The target is a bacterial DUF1905 domain-containing protein.

Target sequence: MKEPGINYQFSAKVCHHSSSPEMPGWMLVLLPKKLSFEIRKLFKELEEGWGRMKVIAQIGKSEWRTAIWFDTKQGTYLLPIKAEIRKKEQIVKDQVVNIVIMINI

Starting nanobody, numbered sequentially along the chain: QVQLVESGGGLVQAGGSLRLSCAASGYISDIFVQGWFRQAPGKEREGVAAMMLVLDRPLYADSVKGRFTISRDKGKNTVYLQMDSLKPEDTATYYCAAIYPGVESDWTTQWGQGTQVTVSS

The predicted pose of the binder on its target:
């Protein structure tokens, strides 16, 4: 039986990550650990084999199709915030943002 | 704008090992994840293992955890998949994939041409 779509809301700090100083890197948020566990428990079958789960994300007025990625070292899902969304919502490093994730749609 | 060159497939006995490689070139600065999917005849393509490049973090499907190891050479923009303890169920075409942001759209997946892995019993 297919689970109905579920919305999750959380706040997270936007952090910049780069694997080297020459690369532009990525702005990421981590989903809270407890929420990550709940999501994985309910929706693990939607993962694409190695921890990628397609979602719709919302920050402010922007809603976009994207993915969350389970990081087994952290025990959390990560959400990258692409430049287009950061420009529209004026998101900067270290800002705390409110995020809605819509799964199973 | 991203090109992937993959190699390393072949025929191997159960319990054996193979190492796949996938070199990325072109506009590689935006790649978020680079890794491997596989597809067996009559089955859907499934993710196998990937490297989240921004964190240098490996990701694995449950079915290969402990048997496969993904690694990268940053200097060559190449991701490697070491496949040990191979089983006949691992027989598939293995596709390298690079996942990066699309223009005004969702994530884009660029695919390699695929390399055959066949594990005999």
């Amino acid at each position: 039986m297919k689970e109905p779509g579920i919305n999750y809301q959380f706040s997270a700090k936007v952090c910049h990550h780069s694997s080297s100083p020459e690369m532009p890197g990525w702005m990421l948020v981590l989903l809270p650990k407890k929420l990550s566990f709940e999501i994985r428990k309910l929706f693990k079958e939607l993962e694409e084999g190695w921890g990628r789960m397609k979602v719709i994300a919302q920050i402010g007025k922007s809603e976009w199709r994207t993915a969350i990625w389970f990081d087994t070292k952290q025990g959390t899902y990560l959400l990258p915030i692409k430049a287009e969304i950061r420009k529209k919502e004026q998101i900067v490093k270290d800002q705390v943002v409110n995020i809605v994730i819509m799964i199973n749609i | 704008q991203v090109q992937l060159v993959e190699s390393g497939g072949g025929l191997v006995q159960a319990g054996g090992s193979l190492r796949l490689s996938c070199a990325a070139s072109g506009y590689i600065s935006d790649i978020f994840v680079q890794g491997w999917f596989r597809q067996a005849p009559g089955k859907e393509r499934e993710g196998v293992a990937a490297m989240m490049l921004v964190l240098d973090r490996p990701l694995y499907a449950d079915s290969v955890k402990g048997r496969f190891t993904i690694s990268r050479d940053k200097g060559k923009n190449t991701v490697y998949l070491q496949m040990d303890s191979l089983k006949p169920e691992d027989t598939a075409t293995y596709y390298c994939a690079a996942i990066y942001p699309g223009v005004e759209s969702d994530w884009t997946t660029q695919w390699g041409q695929g390399t055959q892995v066949t594990v005999s019993s």

All structures and outcomes here are computational predictions, with no experiment to confirm them.

## Mutant 1

F32→I/R57→D/D106→H is predicted to bind far worse than the starting design, and yields no reliable pose. In the starting binder, F32 (CDR1) lies against target W26, L28, W69 and P80, R57 (CDR2) forms a salt bridge with target D71, and D106 (CDR3) touches target R65. Losing the aromatic ring or placing an acid beside D71 could each contribute.

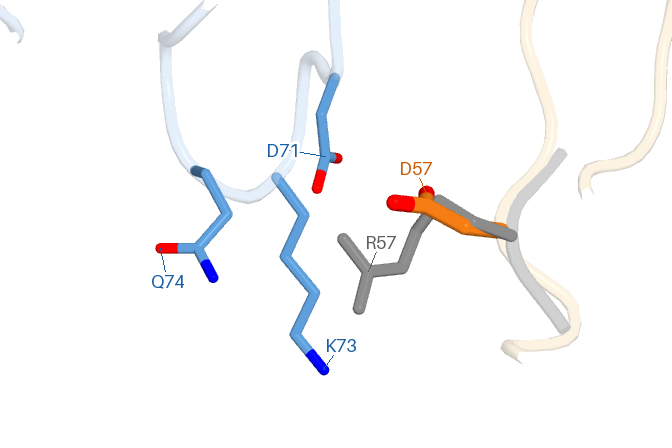
R57→D overlaid on the starting pose near target D71, K73 and Q74, with the old side chain gray, the new one orange and target residues blue. Only one of the repeated predictions is pictured each time, with dashes for its possible hydrogen bonds; the description keeps to bonds found in a majority of the models.

## Mutant 2

With M52→I/V54→P in CDR2, predicted binding is improved. I52 only grazes target W69 and L78, where methionine made fuller contact. P54 still rests on target H17 and W26 but loses a backbone hydrogen bond to S19. These contacts do not explain the gain, though proline may stiffen the loop. This mutant becomes the current lead.

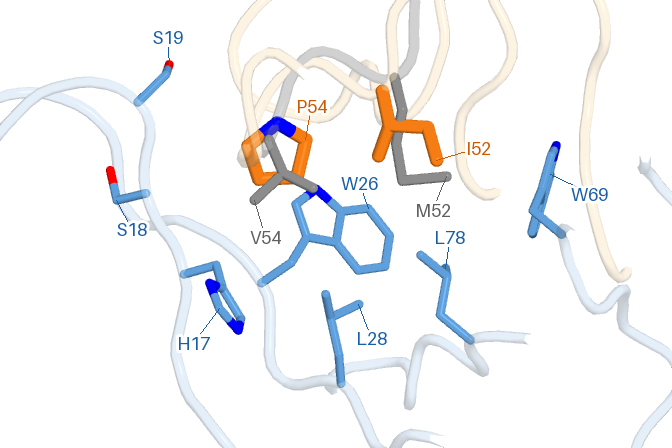
M52→I/V54→P with target H17, S19, W26, W69 and L78.

## Mutant 3

D106→G/W107→A in CDR3 is predicted to destabilize the complex and is dropped. D106 touched target R65, while W107 lay against target W26, T66, W69 and P80 and hydrogen-bonded to T66. Neither small replacement holds a lasting contact, so the lost packing seems to go uncompensated.

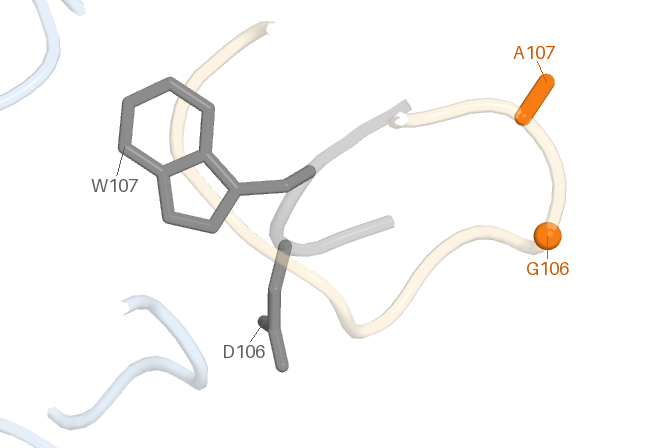
D106→G/W107→A, with the old binder overlaid on the new pose and no target residue close enough to draw.

## Mutant 4

R57→T alone is inferior to the current lead by the score. Threonine trades the salt bridge with target D71 for a hydrogen bond and also touches target K73. In this setting, the neutral bond appears not to repay the lost charge pair.

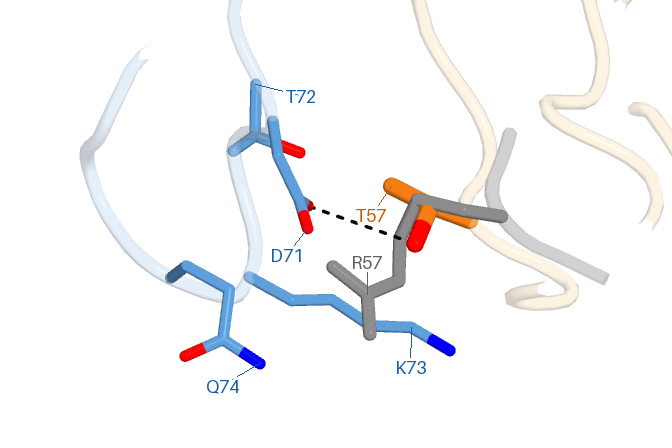
R57→T beside target D71, T72, K73 and Q74.

## Mutant 5

R57→T/I99→D/W107→A is predicted to bind better and becomes the current lead. The pose shifts. T57 hydrogen-bonds to target D71, and A107 merely brushes the surface. In CDR3, I99 offered only packing against target W50 and R52, whereas D99 adds a salt bridge to R52 and a hydrogen bond to W69.

The other two substitutions each appeared in an inferior mutant, which points to D99, although it is never tested alone. Removing the bulky W107 may also permit the shift.

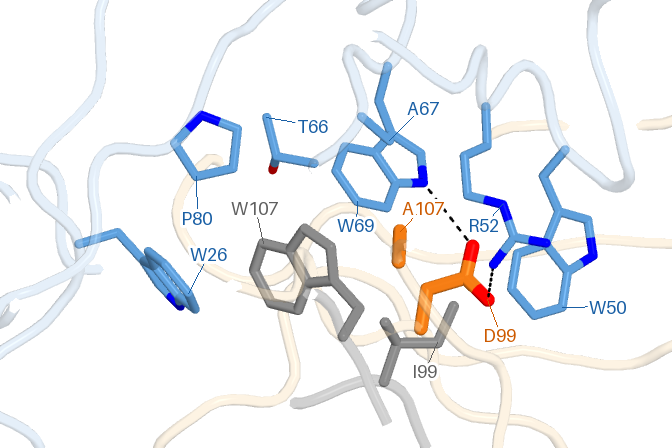
I99→D/W107→A with target W26, W50, R52, T66 and W69.

## Mutant 6

The predicted effect of F32→T/I52→L/L55→A is strongly negative, and no dependable pose emerges. In the current lead, F32 covers the target's W26/L28/W69/L78/P80 patch, I52 meets target D71 and L78, and L55 (CDR2) meets target H17 and L78. Shrinking F32 and L55 together probably strips too much hydrophobic contact.

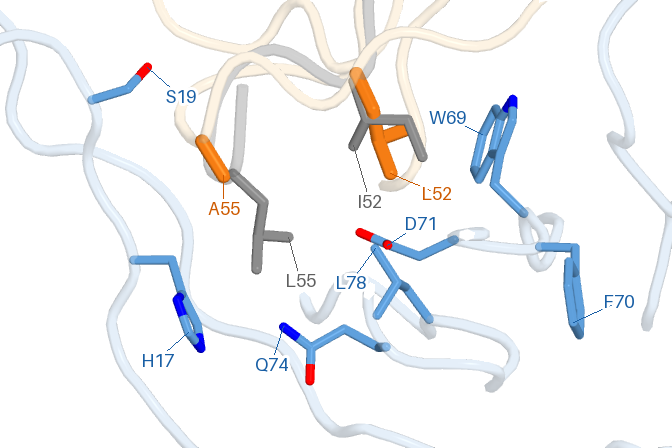
I52→L/L55→A overlaid on the current lead's pose, near target H17, D71 and L78.

## Mutant 7

Predicted binding is reduced for L55→G/V103→M/D106→E. Glycine gives up packing on target H17 and L78 for a backbone hydrogen bond to K73. In CDR3, V103 touched target K82 and E84, but methionine only skims R65. E106 keeps the charge of D106 without its salt bridges to target K54 and R65. The cost cannot be assigned to one substitution.

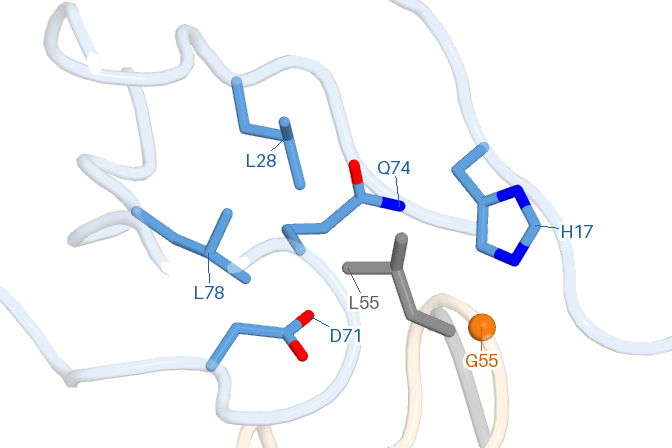
L55→G near target H17, D71 and L78.

## Mutant 8

I31→V/F32→L in CDR1 is predicted to bind worse. Position 31 loses its backbone hydrogen bond to target W26. L32 retains target W26 and W69 but lets go of L28, L78 and P80, suggesting that leucine cannot span the patch as a flat ring does.

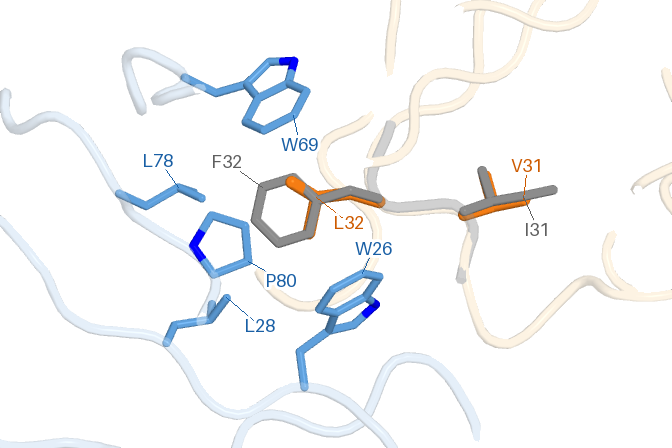
I31→V/F32→L against target W26, L28, W69, L78 and P80.

## Mutant 9

F32→Y/D56→S/V103→D leaves predicted binding essentially unchanged, so the current lead stays. Y32 keeps target W26, W69 and P80, though not L28 or L78. Position 56 in CDR2 grazes target K73 either way, and D103 exchanges contact with target K82 and E84 for a faint one with R65. A ring of similar size seems acceptable at 32.

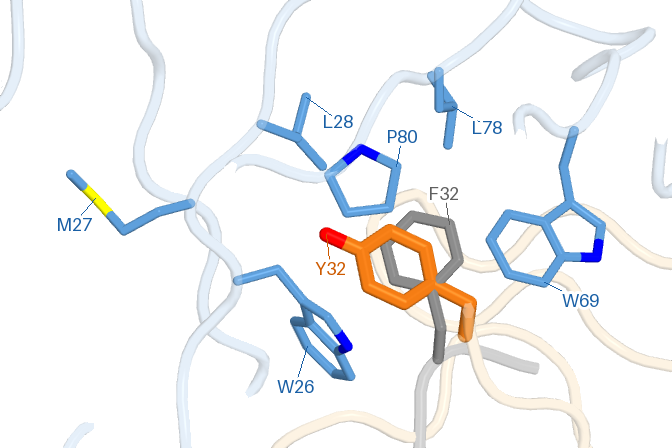
F32→Y with target W26, L28, W69, L78 and P80.

## Mutant 10

A50→F/A97→L is predicted to destabilize the complex severely. Both binder alanines, in CDR2 and CDR3 respectively, sit against target W50. Their larger replacements still touch it, but framework W36 and A49 lose their backbone hydrogen bonds to it, and F37 leaves target G49. The added bulk probably crowds the tryptophan's niche.

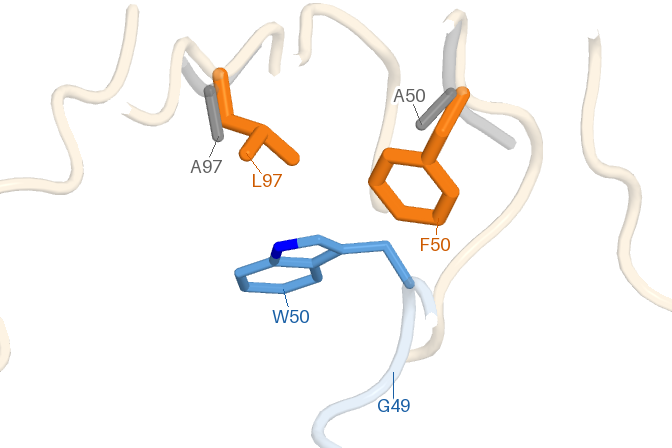
A50→F/A97→L around target G49 and W50.

## Mutant 11

D106→G alone is superior by the score and becomes the current lead. Aspartate formed salt bridges with target K54 and R65, while glycine only brushes R65, T66 and A67. The contacts do not account for this improvement; a more flexible CDR3 is one possibility. Mutant 3 carried the same substitution in another pose, without D99.

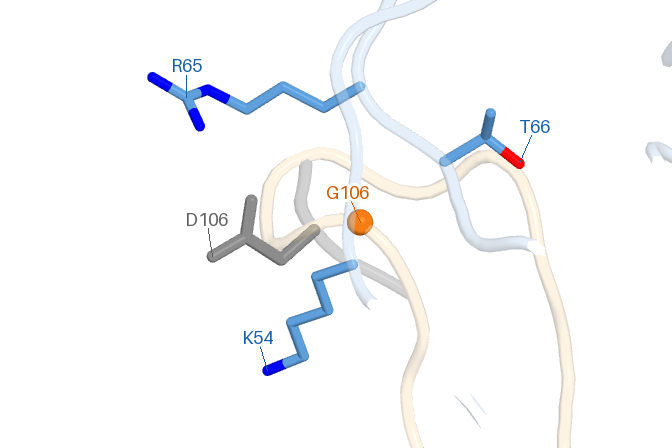
D106→G near target K54, R65 and T66.

## Mutant 12

F32→W/L55→F is predicted to bind much worse. W32 touches the same target patch as phenylalanine. Where L55 met target H17 and Q74, F55 meets L28, Q74 and L78 and forms a backbone hydrogen bond to K73. Binder I52 loses target D71 and L78, so the two larger rings may be crowding it out.

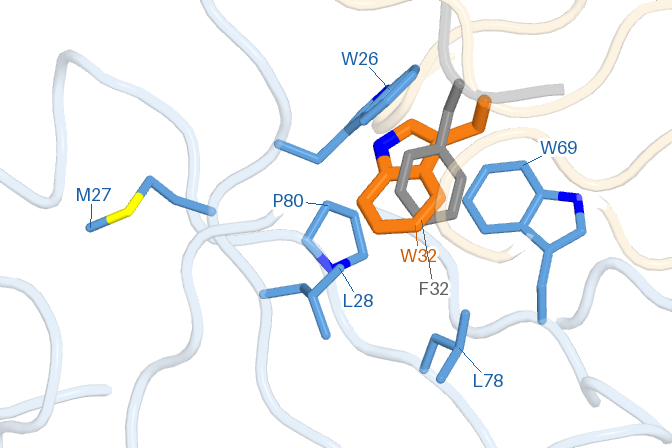
F32→W against target W26, L28, W69, L78 and P80.

## Mutant 13

For A50→V/G102→W/E104→W, predicted binding is sharply reduced. V50 still touches target W50. In CDR3, G102 made backbone hydrogen bonds to target T66 and K82, and E104 grazed R65. The tryptophans spread widely, W102 over target W26, W64 and P80 and W104 over K54, V55 and I56, among others. However, the G102 bonds vanish, as do those from binder I31 to target W26 and binder A49 to target W50. Extra surface apparently cannot replace a close backbone fit.

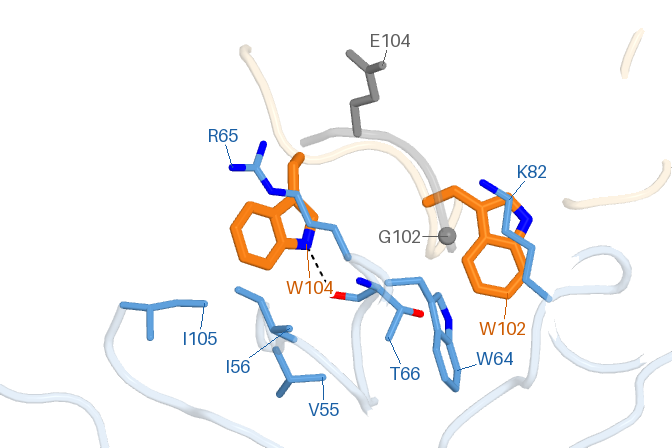
G102→W/E104→W with target V55, I56, W64, R65, T66 and K82.

## Mutant 14

S29→R/I52→Q/L55→S is far inferior by the score. Position 29 in CDR1 touches target P24 either way. Q52 hydrogen-bonds to the backbone of target F70, and S55 to D71 and K73, but the former packing on target L78 and H17 is gone. This part of CDR2 seems to prefer nonpolar side chains.

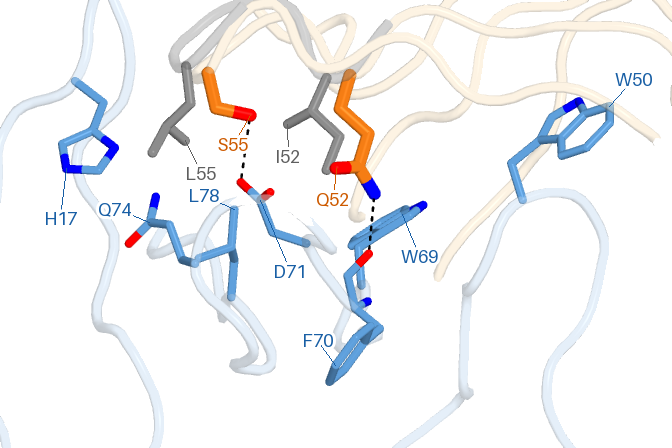
I52→Q/L55→S near target H17, F70, D71 and L78.

## Mutant 15

V33→F/S105→V/G106→I has a large negative predicted effect. V33 in CDR1 rested on target W69, and phenylalanine reaches W50 too, while binder A49 loses its backbone bond to that residue. V105 and I106 lose even their predecessors' light target contacts. Crowding near the target tryptophans or a stiffer CDR3 could be responsible.

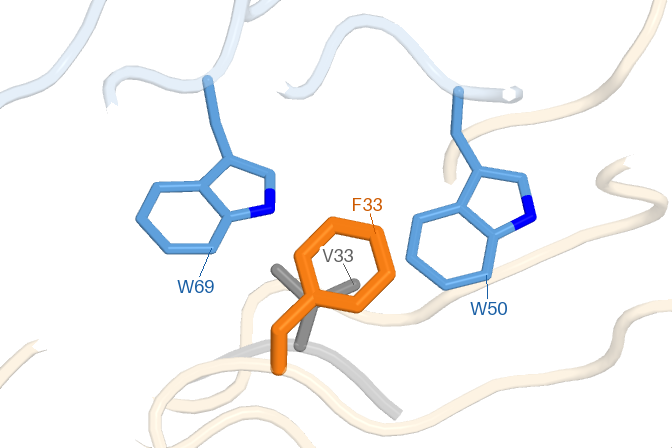
V33→F beside target W50 and W69.

## Mutant 16

D30→S/P101→L is predicted to bind substantially worse. Position 30 in CDR1 only skims target W26 before and after. L101 keeps proline's contacts with target W26, W69 and P80 and adds K82, so the contacts leave the drop unexplained. Proline may hold CDR3 in a useful shape.

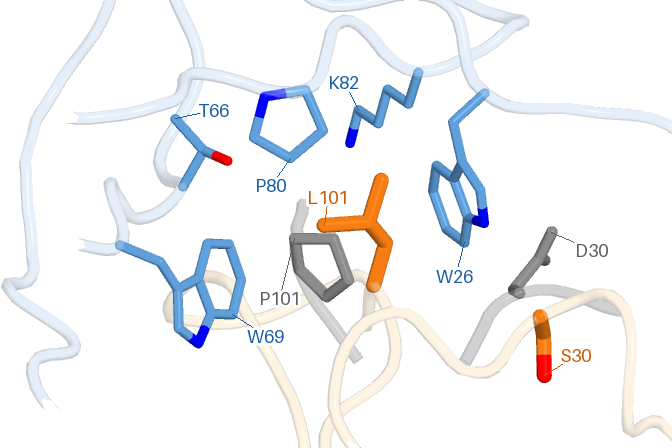
D30→S/P101→L with target W26, W69, P80 and K82.

## The resulting design

The best design is mutant 11, carrying M52→I/V54→P/R57→T/I99→D/D106→G/W107→A. It is predicted to bind far better than the starting nanobody, with a confidently modelled interface.

Final sequence: QVQLVESGGGLVQAGGSLRLSCAASGYISDIFVQGWFRQAPGKEREGVAAMILPLDTPLYADSVKGRFTISRDKGKNTVYLQMDSLKPEDTATYYCAADYPGVESGATTQWGQGTQVTVSS

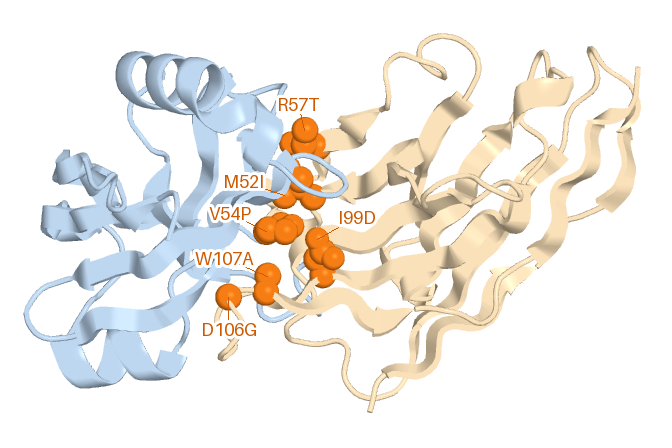
The final complex, with the target pale blue, the binder pale orange and side chains that differ from the start as orange spheres.

## What the predictions favor

The predictions favor covering the target's W26/L28/W69/L78/P80 patch with a medium-sized aromatic ring at binder position 32, phenylalanine or possibly tyrosine, supported by P101 and V33. In CDR2, they favor nonpolar I52, P54 and L55 against target L78, W26 and H17.

The preferred polar arrangement has binder D99 pairing with target R52 and hydrogen-bonding to W69, while T57 bonds to target D71. T57 and A107 appear in an improved design only together with D99. Small residues are favored at binder positions 50 and 97, around target W50, and so is glycine at 102 and 106.

Avoid aliphatic or small polar replacements for F32, added bulk around target W50, polar residues at binder 52 and 55, and large side chains at the CDR3 glycines. Most of these cautions come from combined substitutions, so individual blame remains uncertain. Extra contacts and salt bridges do not reliably improve predicted binding here.